Biochemist: How does a binder grip a surface where greasy helical side chains lie among charged ones, beside an open strand edge? The target is a bacterial YCII-related domain-containing protein, and the binder is a 79-residue minibinder.

Target sequence: MPQYLIHFNQQWVGDHDEAWFASRVAPSVAVMREMQEHGVLVYAGGLVEELEEAASADARSGEVVVTDGPFTQTQEWLGGLTIIDVPDDESARRWAGKVAEGCGWPQEVRRFTSGSMQELVGGESTGSSG

Starting binder: GLKLFGAEAEILKVEYDEDDKSAYIELRLDIPLKDKFVTRIATLPKIEDDYLHIFLAIIYKYKKGRYSMTLNYYKYKLN

Computed backbone of the complex, before any changes:
């Protein structure tokens, strides 16, 4: 089954007071729960907001160099992501719309180039990243 | 399940009450809190088959007064 990345840049969240964010808790949790109940929720998580907390690694010189901070200084950066397991682009777009509605900020949805290796291992902890 | 993609939660304790359909969950969260602090944690735990599902929202306040929120999903196999 294809996998999709639903994601947003941290800057798309916007500035709001605490009451606004508190109002987004229930609908955000509800959409994550709905995705889990439909068996489509693979992962959801936020990243540390400060881009400066990232590290970069580069081995193009022939040696591995690990440096504090992002590889490229940018005005926008990834804030969080949701990975879903759905049949097609239409389904993925519907879920991305529900996520955007629930959290209250825009989302992008992009298809992974392959899901075949993860399907072959049946969801055990032996995935490419684990 | 263990950490995947840098998820930084560890379940320390789970106590499920079948009569109330409720659970007590003790988590350790390794959250970088540079120039911010947590103002709210909200979670909805669910036990389904052999798994604990945790839907977690955390609201932060920065020293400059700005707010933000993270949303996380954790899935753990129960013994």
């Amino acid at each position: 089954m294809p996998q999709y990345l639903i994601h947003f840049n941290q800057q798309w969240v916007g500035d709001h007071d605490e009451a606004w964010f508190a109002s987004r808790v229930a609908p955000s949790v509800a959409v994550m729960r709905e995705m889990q109940e439909h068996g489509v929720l693979v992962y959801a998580g936020g990243l540390v907001e400060e881009l400066e907390e990232a590290a970069s690694a580069d081995a193009r010189s022939g040696e591995v160099v690990v440096t504090d901070g992002p590889f490229t200084q940018t005005q926008e950066w990834l804030g969080g992501l949701t990975i879903i397991d759905v049949p097609d682009d239409e389904s993925a777009r519907r879920w991305a719309g529900k996520v955007a509605e629930g959290c209250g900020w825009p989302q992008e949805v992009r298809r992974f180039t392959s899901g075949s290796m993860q399907e072959l291992v049946g969801g055990e902890s032996t995935g490419s990243s684990g | 399940g263990l950490k995947l993609f840098g998820a930084e939660a560890e379940i320390l304790k789970v106590e499920y009450d079948e009569d109330d359909k409720s659970a007590y969950i003790e988590l350790r969260l390794d959250i970088p809190l540079k120039d911010k602090f947590v103002t709210r944690i909200a979670t909805l735990p669910k036990i389904e088959d052999d798994y604990l599902h945790i839907f977690l929202a955390i609201i932060y306040k920065y020293k400059k007064g700005r707010y933000s929120m993270t949303l996380n999903y954790y899935k753990y196999k129960l013994n």

Structural biologist: Every structure and binding effect we discuss is computed rather than measured. The binder's fifth and sixth strands lie across the target's helical surface, while its seventh pairs with the backbone of target Ala44 and Gly46. Each mutant is compared with the best design so far, the baseline.

Biochemist: Would Phe55Tyr/Tyr62Gln/Arg66Leu tighten or loosen the grip?

Structural biologist: Loosen it greatly, the prediction says, leaving no reliable pose. Binder Phe55 normally rests against target Val29 and Met32, while binder Tyr62 and Arg66 engage target Glu49. Burying a hydroxyl may be costly, but the replacements cannot be separated.

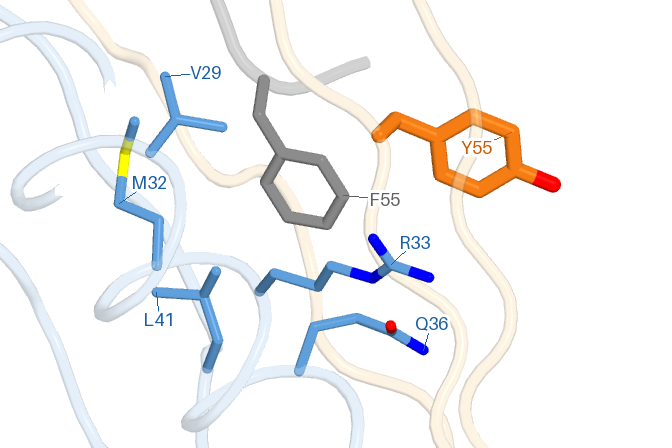
Phe55Tyr on the baseline pose near target Val29 and Met32, with the old side chain gray, the new orange and target residues blue. These views use one predicted model apiece and draw its polar contacts as dashes; some don't hold up in repeat predictions, and the text doesn't count them.

Biochemist: Does Tyr67Asp/Tyr73Val improve affinity?

Structural biologist: No, predicted affinity drops sharply, and the binder's placement becomes uncertain. On the seventh strand, Tyr67 covers target Asp17, Glu18 and Phe21, and binder Tyr73 meets target Gln36, Leu41 and Ala44. Both rings go, and aspartate would face like charges.

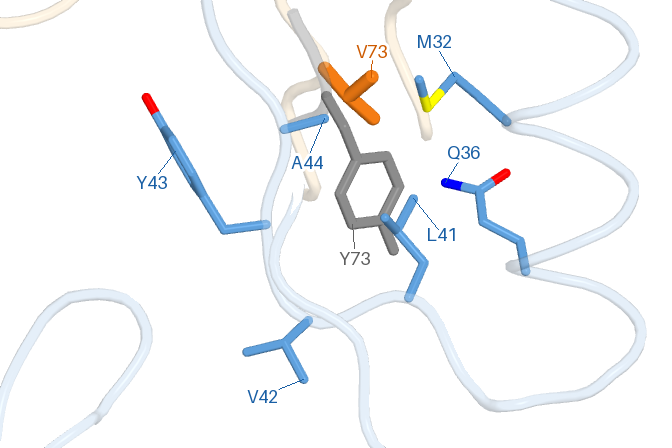
Tyr73Val beside target Gln36, Leu41 and Ala44.

Biochemist: Up, down or flat: how does Leu4Ser/Arg66Ser affect binding?

Structural biologist: About flat, as modelled, so the baseline stays. Binder position 4 only grazes the target either way. Ser66 gives up the salt bridge to target Glu49, suggesting that this pairing is dispensable.

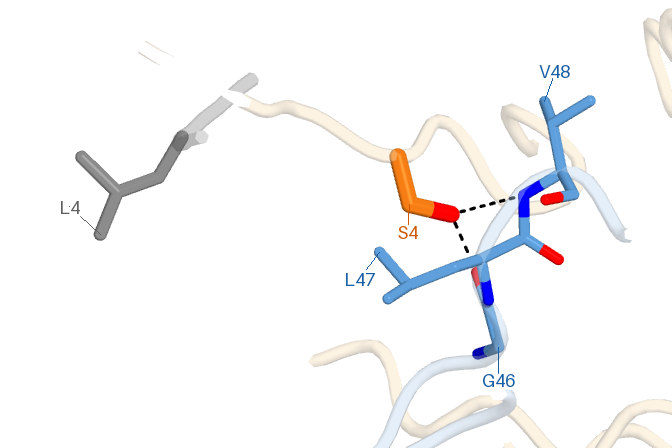
Leu4Ser near target Gly46, with the old binder laid onto the new pose.

Biochemist: How does Phe5Tyr/Phe55Leu/Tyr73Phe change affinity?

Structural biologist: It is predicted to lower it greatly, with no trustworthy complex. Binder Phe5 is a peripheral loop residue, whereas Phe55 and Tyr73 both contact target Gln36. These mild-looking replacements may leave that patch poorly filled.

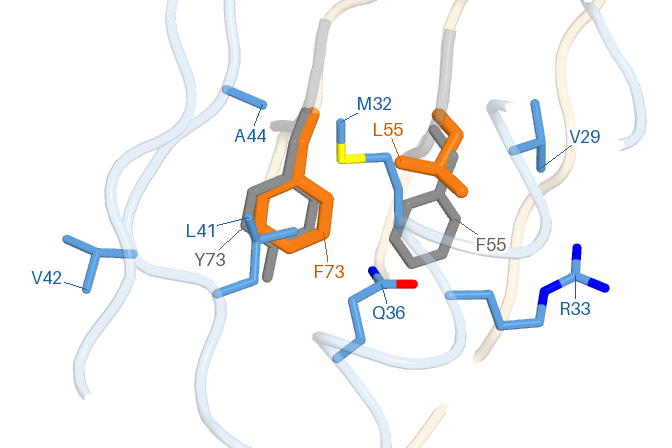
Tyr73Phe and Phe55Leu around target Met32, Gln36 and Leu41.

Biochemist: Would Leu4Tyr/Arg40Leu/Tyr73Gln tighten or loosen the hold?

Structural biologist: Loosen it, by prediction. Binder positions 4 and 40 make little contact before or after. Gln73 hydrogen-bonds to target Gln36, but the ring's packing and the backbone bond to target Ala44 disappear, and the pose shifts. A polar link seems a poor substitute.

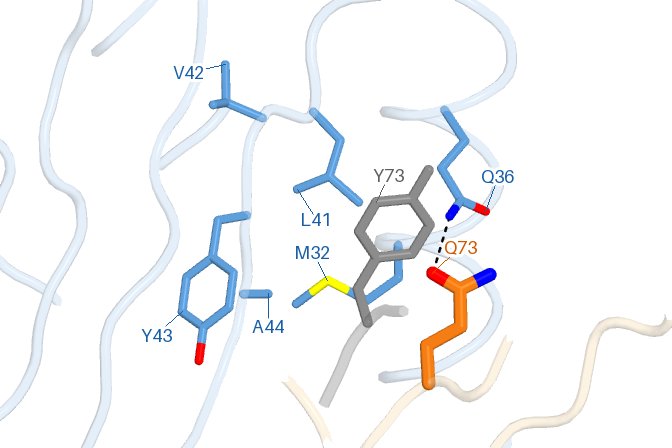
Tyr73Gln near target Gln36, Leu41 and Ala44.

Biochemist: Is affinity improved by Tyr67Phe/Leu71Tyr/Tyr73Phe?

Structural biologist: No, computed affinity drops. Binder Phe67 keeps its neighbours, but position 71 loses target Ser28, and the ring at 73 leaves target Ala44. Backbone pairing survives, though hydrogen bonds from binder Lys46 and Glu48 to target Gln36 break, so side-chain fit may be the trouble.

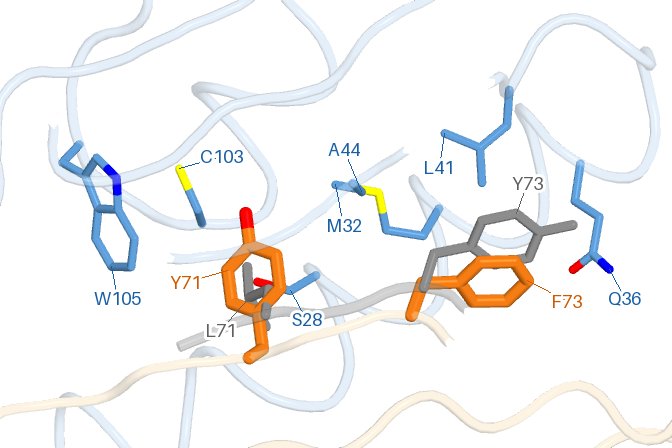
Tyr73Phe and Leu71Tyr near target Ser28, Met32 and Ala44.

Biochemist: Up, down or flat for Ala7Ile/Arg40Leu?

Structural biologist: Down, in the prediction. Binder Arg40 only brushes target Ala22, and neither new side chain holds the target, so direct contacts explain little. Elsewhere, binder Thr39 loses its hydrogen bond to target Glu18.

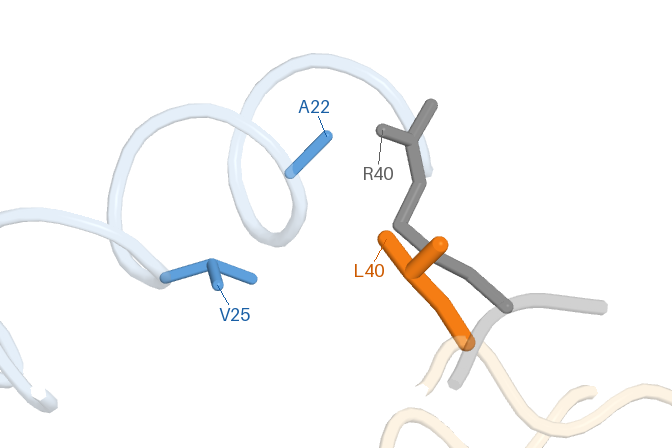
Arg40Leu near target Ala22 and Val25.

Biochemist: What does Glu48Thr/Tyr67Asn do to affinity?

Structural biologist: It lowers expected affinity steeply, and no dependable pose emerges. Threonine may be too short to keep glutamate's hydrogen bond to target Gln36, and asparagine offers little surface to cover target Phe21.

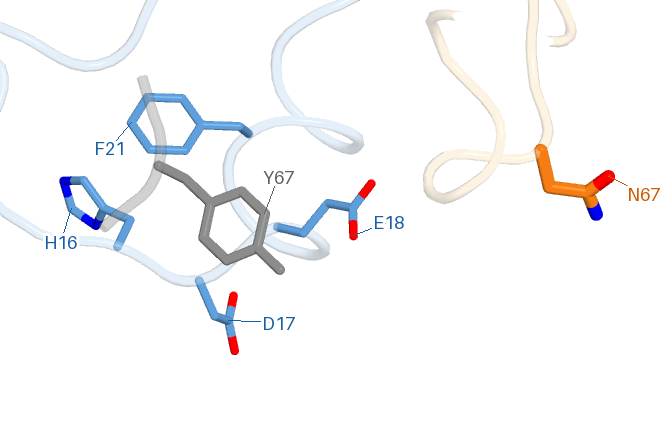
Tyr67Asn on the baseline pose, beside target Asp17, Glu18 and Phe21.

Biochemist: Would Tyr67Arg/Tyr73Trp tighten or loosen the grip?

Structural biologist: Loosen it greatly, as computed, with the binding arrangement unresolved. Both seventh-strand tyrosines give way to other large residues, so bulk alone seems insufficient. Tryptophan may crowd the space by target Leu41.

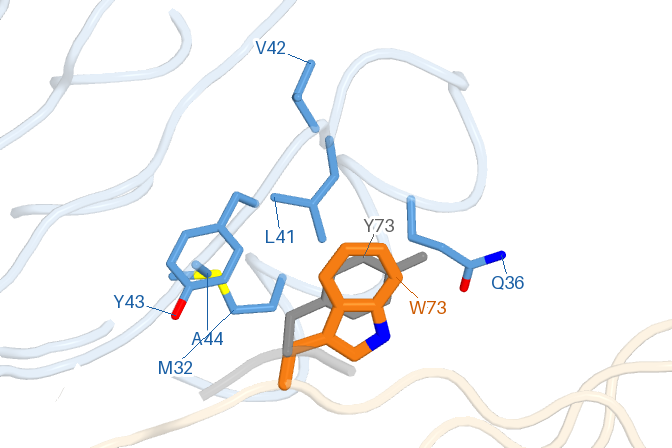
Tyr73Trp beside target Gln36, Leu41 and Ala44.

Biochemist: Does Arg40Trp/Glu48Asn/Tyr73Lys improve affinity?

Structural biologist: No, predicted affinity falls heavily, without a credible pose. Binder Glu48 and Tyr73 both normally engage target Gln36, and lysine would bring a charge beside the greasy target Leu41. Any of the replacements could contribute.

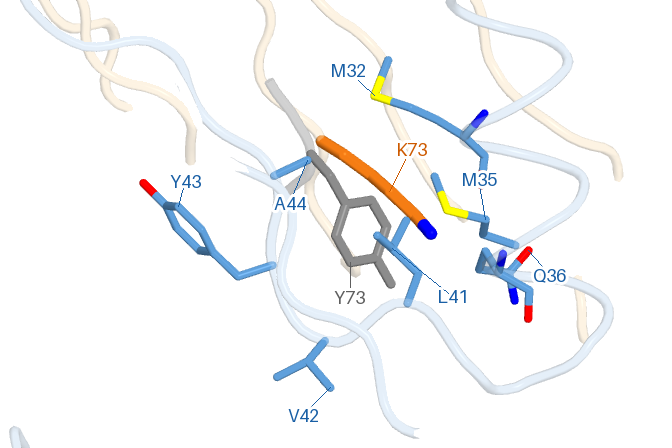
Tyr73Lys on the baseline pose, near target Gln36 and Leu41.

Biochemist: Is binding up, down or flat with Tyr24Leu/Ser68Gln?

Structural biologist: Up, by prediction, and this mutant becomes the baseline. Binder position 24, on the third strand, makes no lasting contact either way. Gln68 trades serine's hydrogen bond to target Glu49 for glancing contacts with target Gln10, Val13, Phe21 and Glu49. That does not readily explain the gain.

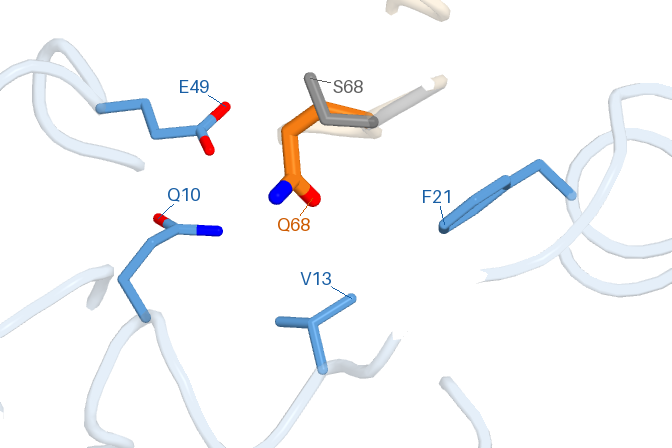
Ser68Gln among target Gln10, Val13, Phe21 and Glu49.

Biochemist: How does Arg66Gln/Met69Arg change affinity?

Structural biologist: It lowers modelled affinity greatly. Binder Met69 nestles among target Phe21, Arg24 and Trp105. Arginine keeps the aromatic contacts and hydrogen-bonds to target Ser28, but probably buries a charge near another positive one. The salt bridge from binder position 66 also goes, as does Leu71's backbone bond to target Gly46.

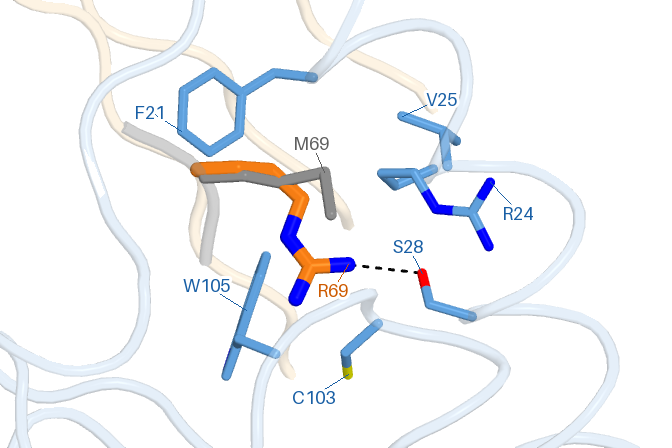
Met69Arg among target Phe21, Arg24, Ser28 and Trp105.

Biochemist: Would Ser22Asp/Phe55Ser/Arg66Ala tighten or loosen the hold?

Structural biologist: Loosen it severely, the prediction says. Binder Asp22 gains a salt bridge to target Arg33, while position 66 loses its own. Binder Ser55 still reaches target Met32, but no longer target Arg33 or Gln36, and binder Leu71's backbone bond slips from target Gly46 to Gly45. The missing ring plausibly unsettles the sheet.

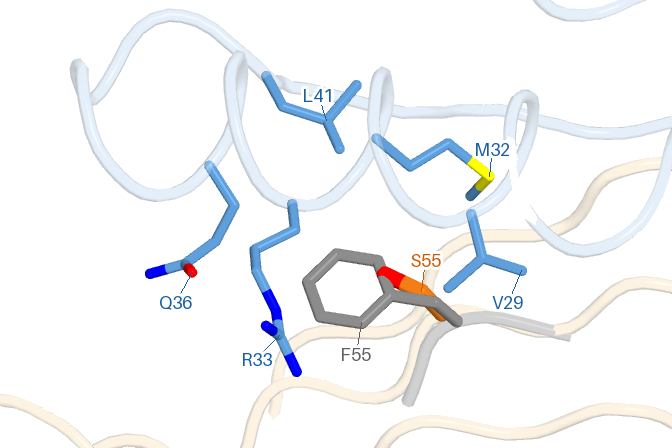
Phe55Ser facing target Met32, Arg33 and Gln36.

Biochemist: Does Lys46Tyr/Leu56Trp/Gln68Leu improve affinity?

Structural biologist: No, expected affinity plunges, and the binder has no convincing placement. Tyrosine cannot reproduce binder Lys46's salt bridge to target Glu37. Binder positions 56 and 68 make only light contact in the baseline, but their share is unknown.

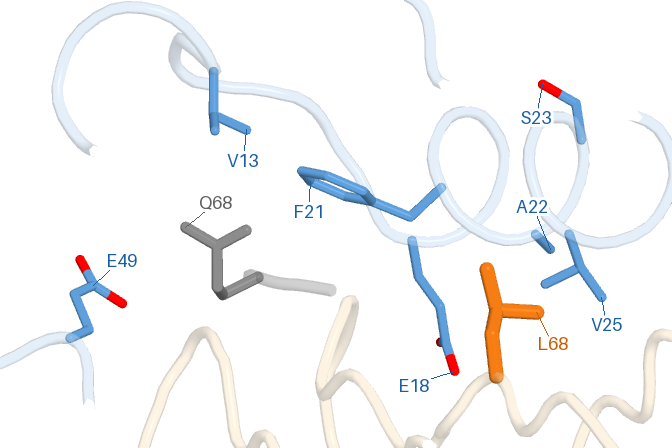
Gln68Leu on the baseline pose, near target Val13, Phe21 and Glu49.

Biochemist: Up, down or flat for Leu24Tyr/Val38Ile/Tyr62Asn?

Structural biologist: Up, as computed, and all three carry forward. The restored binder Tyr24 now lies against target Val29, binder Asn62 preserves the hydrogen bond to target Glu49, and position 38 stays off the interface. Binder Arg40 gains a salt bridge to target Glu18, while binder Arg66 loses its bridge. Better coverage of the helix may help, though no replacement can be singled out.

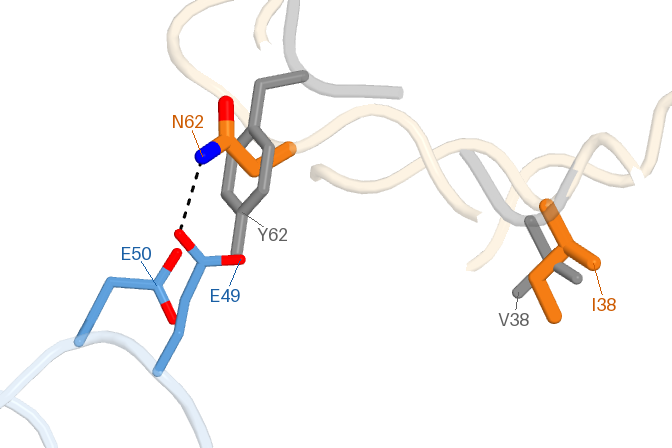
Tyr62Asn and Val38Ile with target Glu49 and Glu50.

Biochemist: How does Asp50Gly/Gln68Ser change affinity?

Structural biologist: It raises predicted affinity, giving a new baseline. Binder loop position 50 has no stable target contact either way. Ser68 keeps the hydrogen bond that glutamine now makes to target Gln10, but sheds its packing against target Glu49. Binder Phe55 and Ala57 pick up target Leu41 and Val25 respectively, so the sheet may sit more snugly.

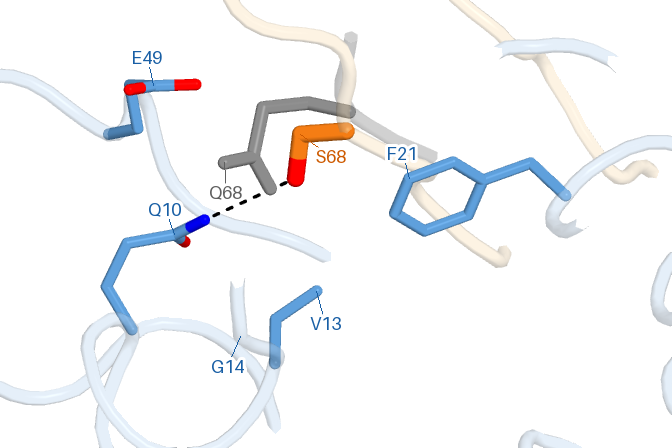
Gln68Ser near target Gln10 and Glu49.

Biochemist: Would Ile59Leu/Tyr67Arg tighten or loosen the grip?

Structural biologist: Loosen it, as modelled. On the sixth strand, Leu59 retains target Phe21 and Val25 but loses target Glu18 and Ala22. Binder Arg67 keeps tyrosine's neighbours, yet the backbone pairing again slips from target Gly46 to Gly45. Side-chain shape probably matters here.

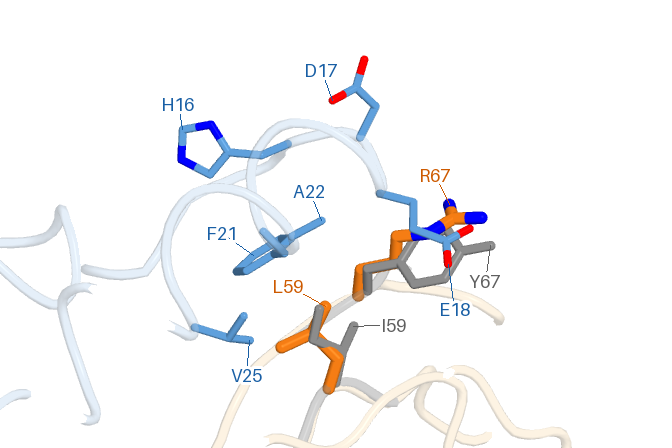
Tyr67Arg and Ile59Leu near target Glu18, Phe21 and Val25.

Biochemist: Which design ranks highest overall?

Structural biologist: The Asp50Gly/Gln68Ser mutant, predicted to bind far better than the start, with a confidently modelled interface. Since positions 24 and 68 revert, its net replacements are Val38Ile/Asp50Gly/Tyr62Asn.

Final binder: GLKLFGAEAEILKVEYDEDDKSAYIELRLDIPLKDKFITRIATLPKIEDGYLHIFLAIIYKNKKGRYSMTLNYYKYKLN

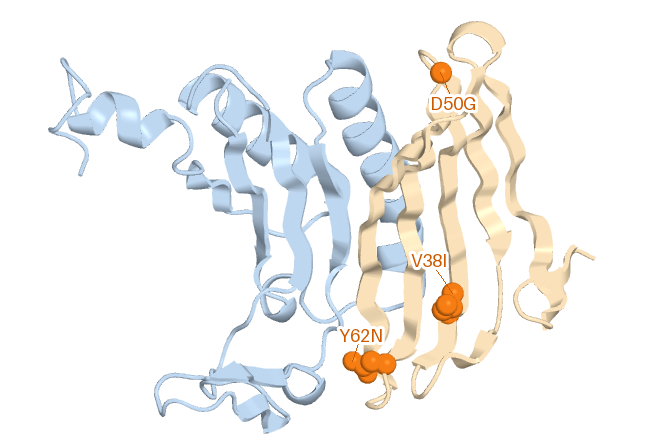
The final complex, with the target pale blue, the binder pale orange and side chains that differ from the start as orange spheres.

Biochemist: What does this target want from a binder?

Structural biologist: The predictions favor a closely fitted hydrophobic core, although every mutant combines replacements, so individual roles are inferred. That means phenylalanine at binder position 55 against target Met32, tyrosine at 73 beside target Leu41, and isoleucine at 59, tyrosine at 67 and methionine at 69 around target Phe21. The backbones of binder Leu71 and Tyr73 should stay paired with target Gly46 and Ala44.

At the rim, they favor polar partners: binder Arg40 for target Glu18, binder Lys46 and Glu48 for target Glu37 and Gln36, and compact hydrogen-bonding residues at 62 and 68 for target Glu49 and Gln10. Binder Arg66 looks negotiable. They disfavor shrinking or reshaping the core rings, putting charge into the hydrophobic patches, and trading core packing for an extra polar bond.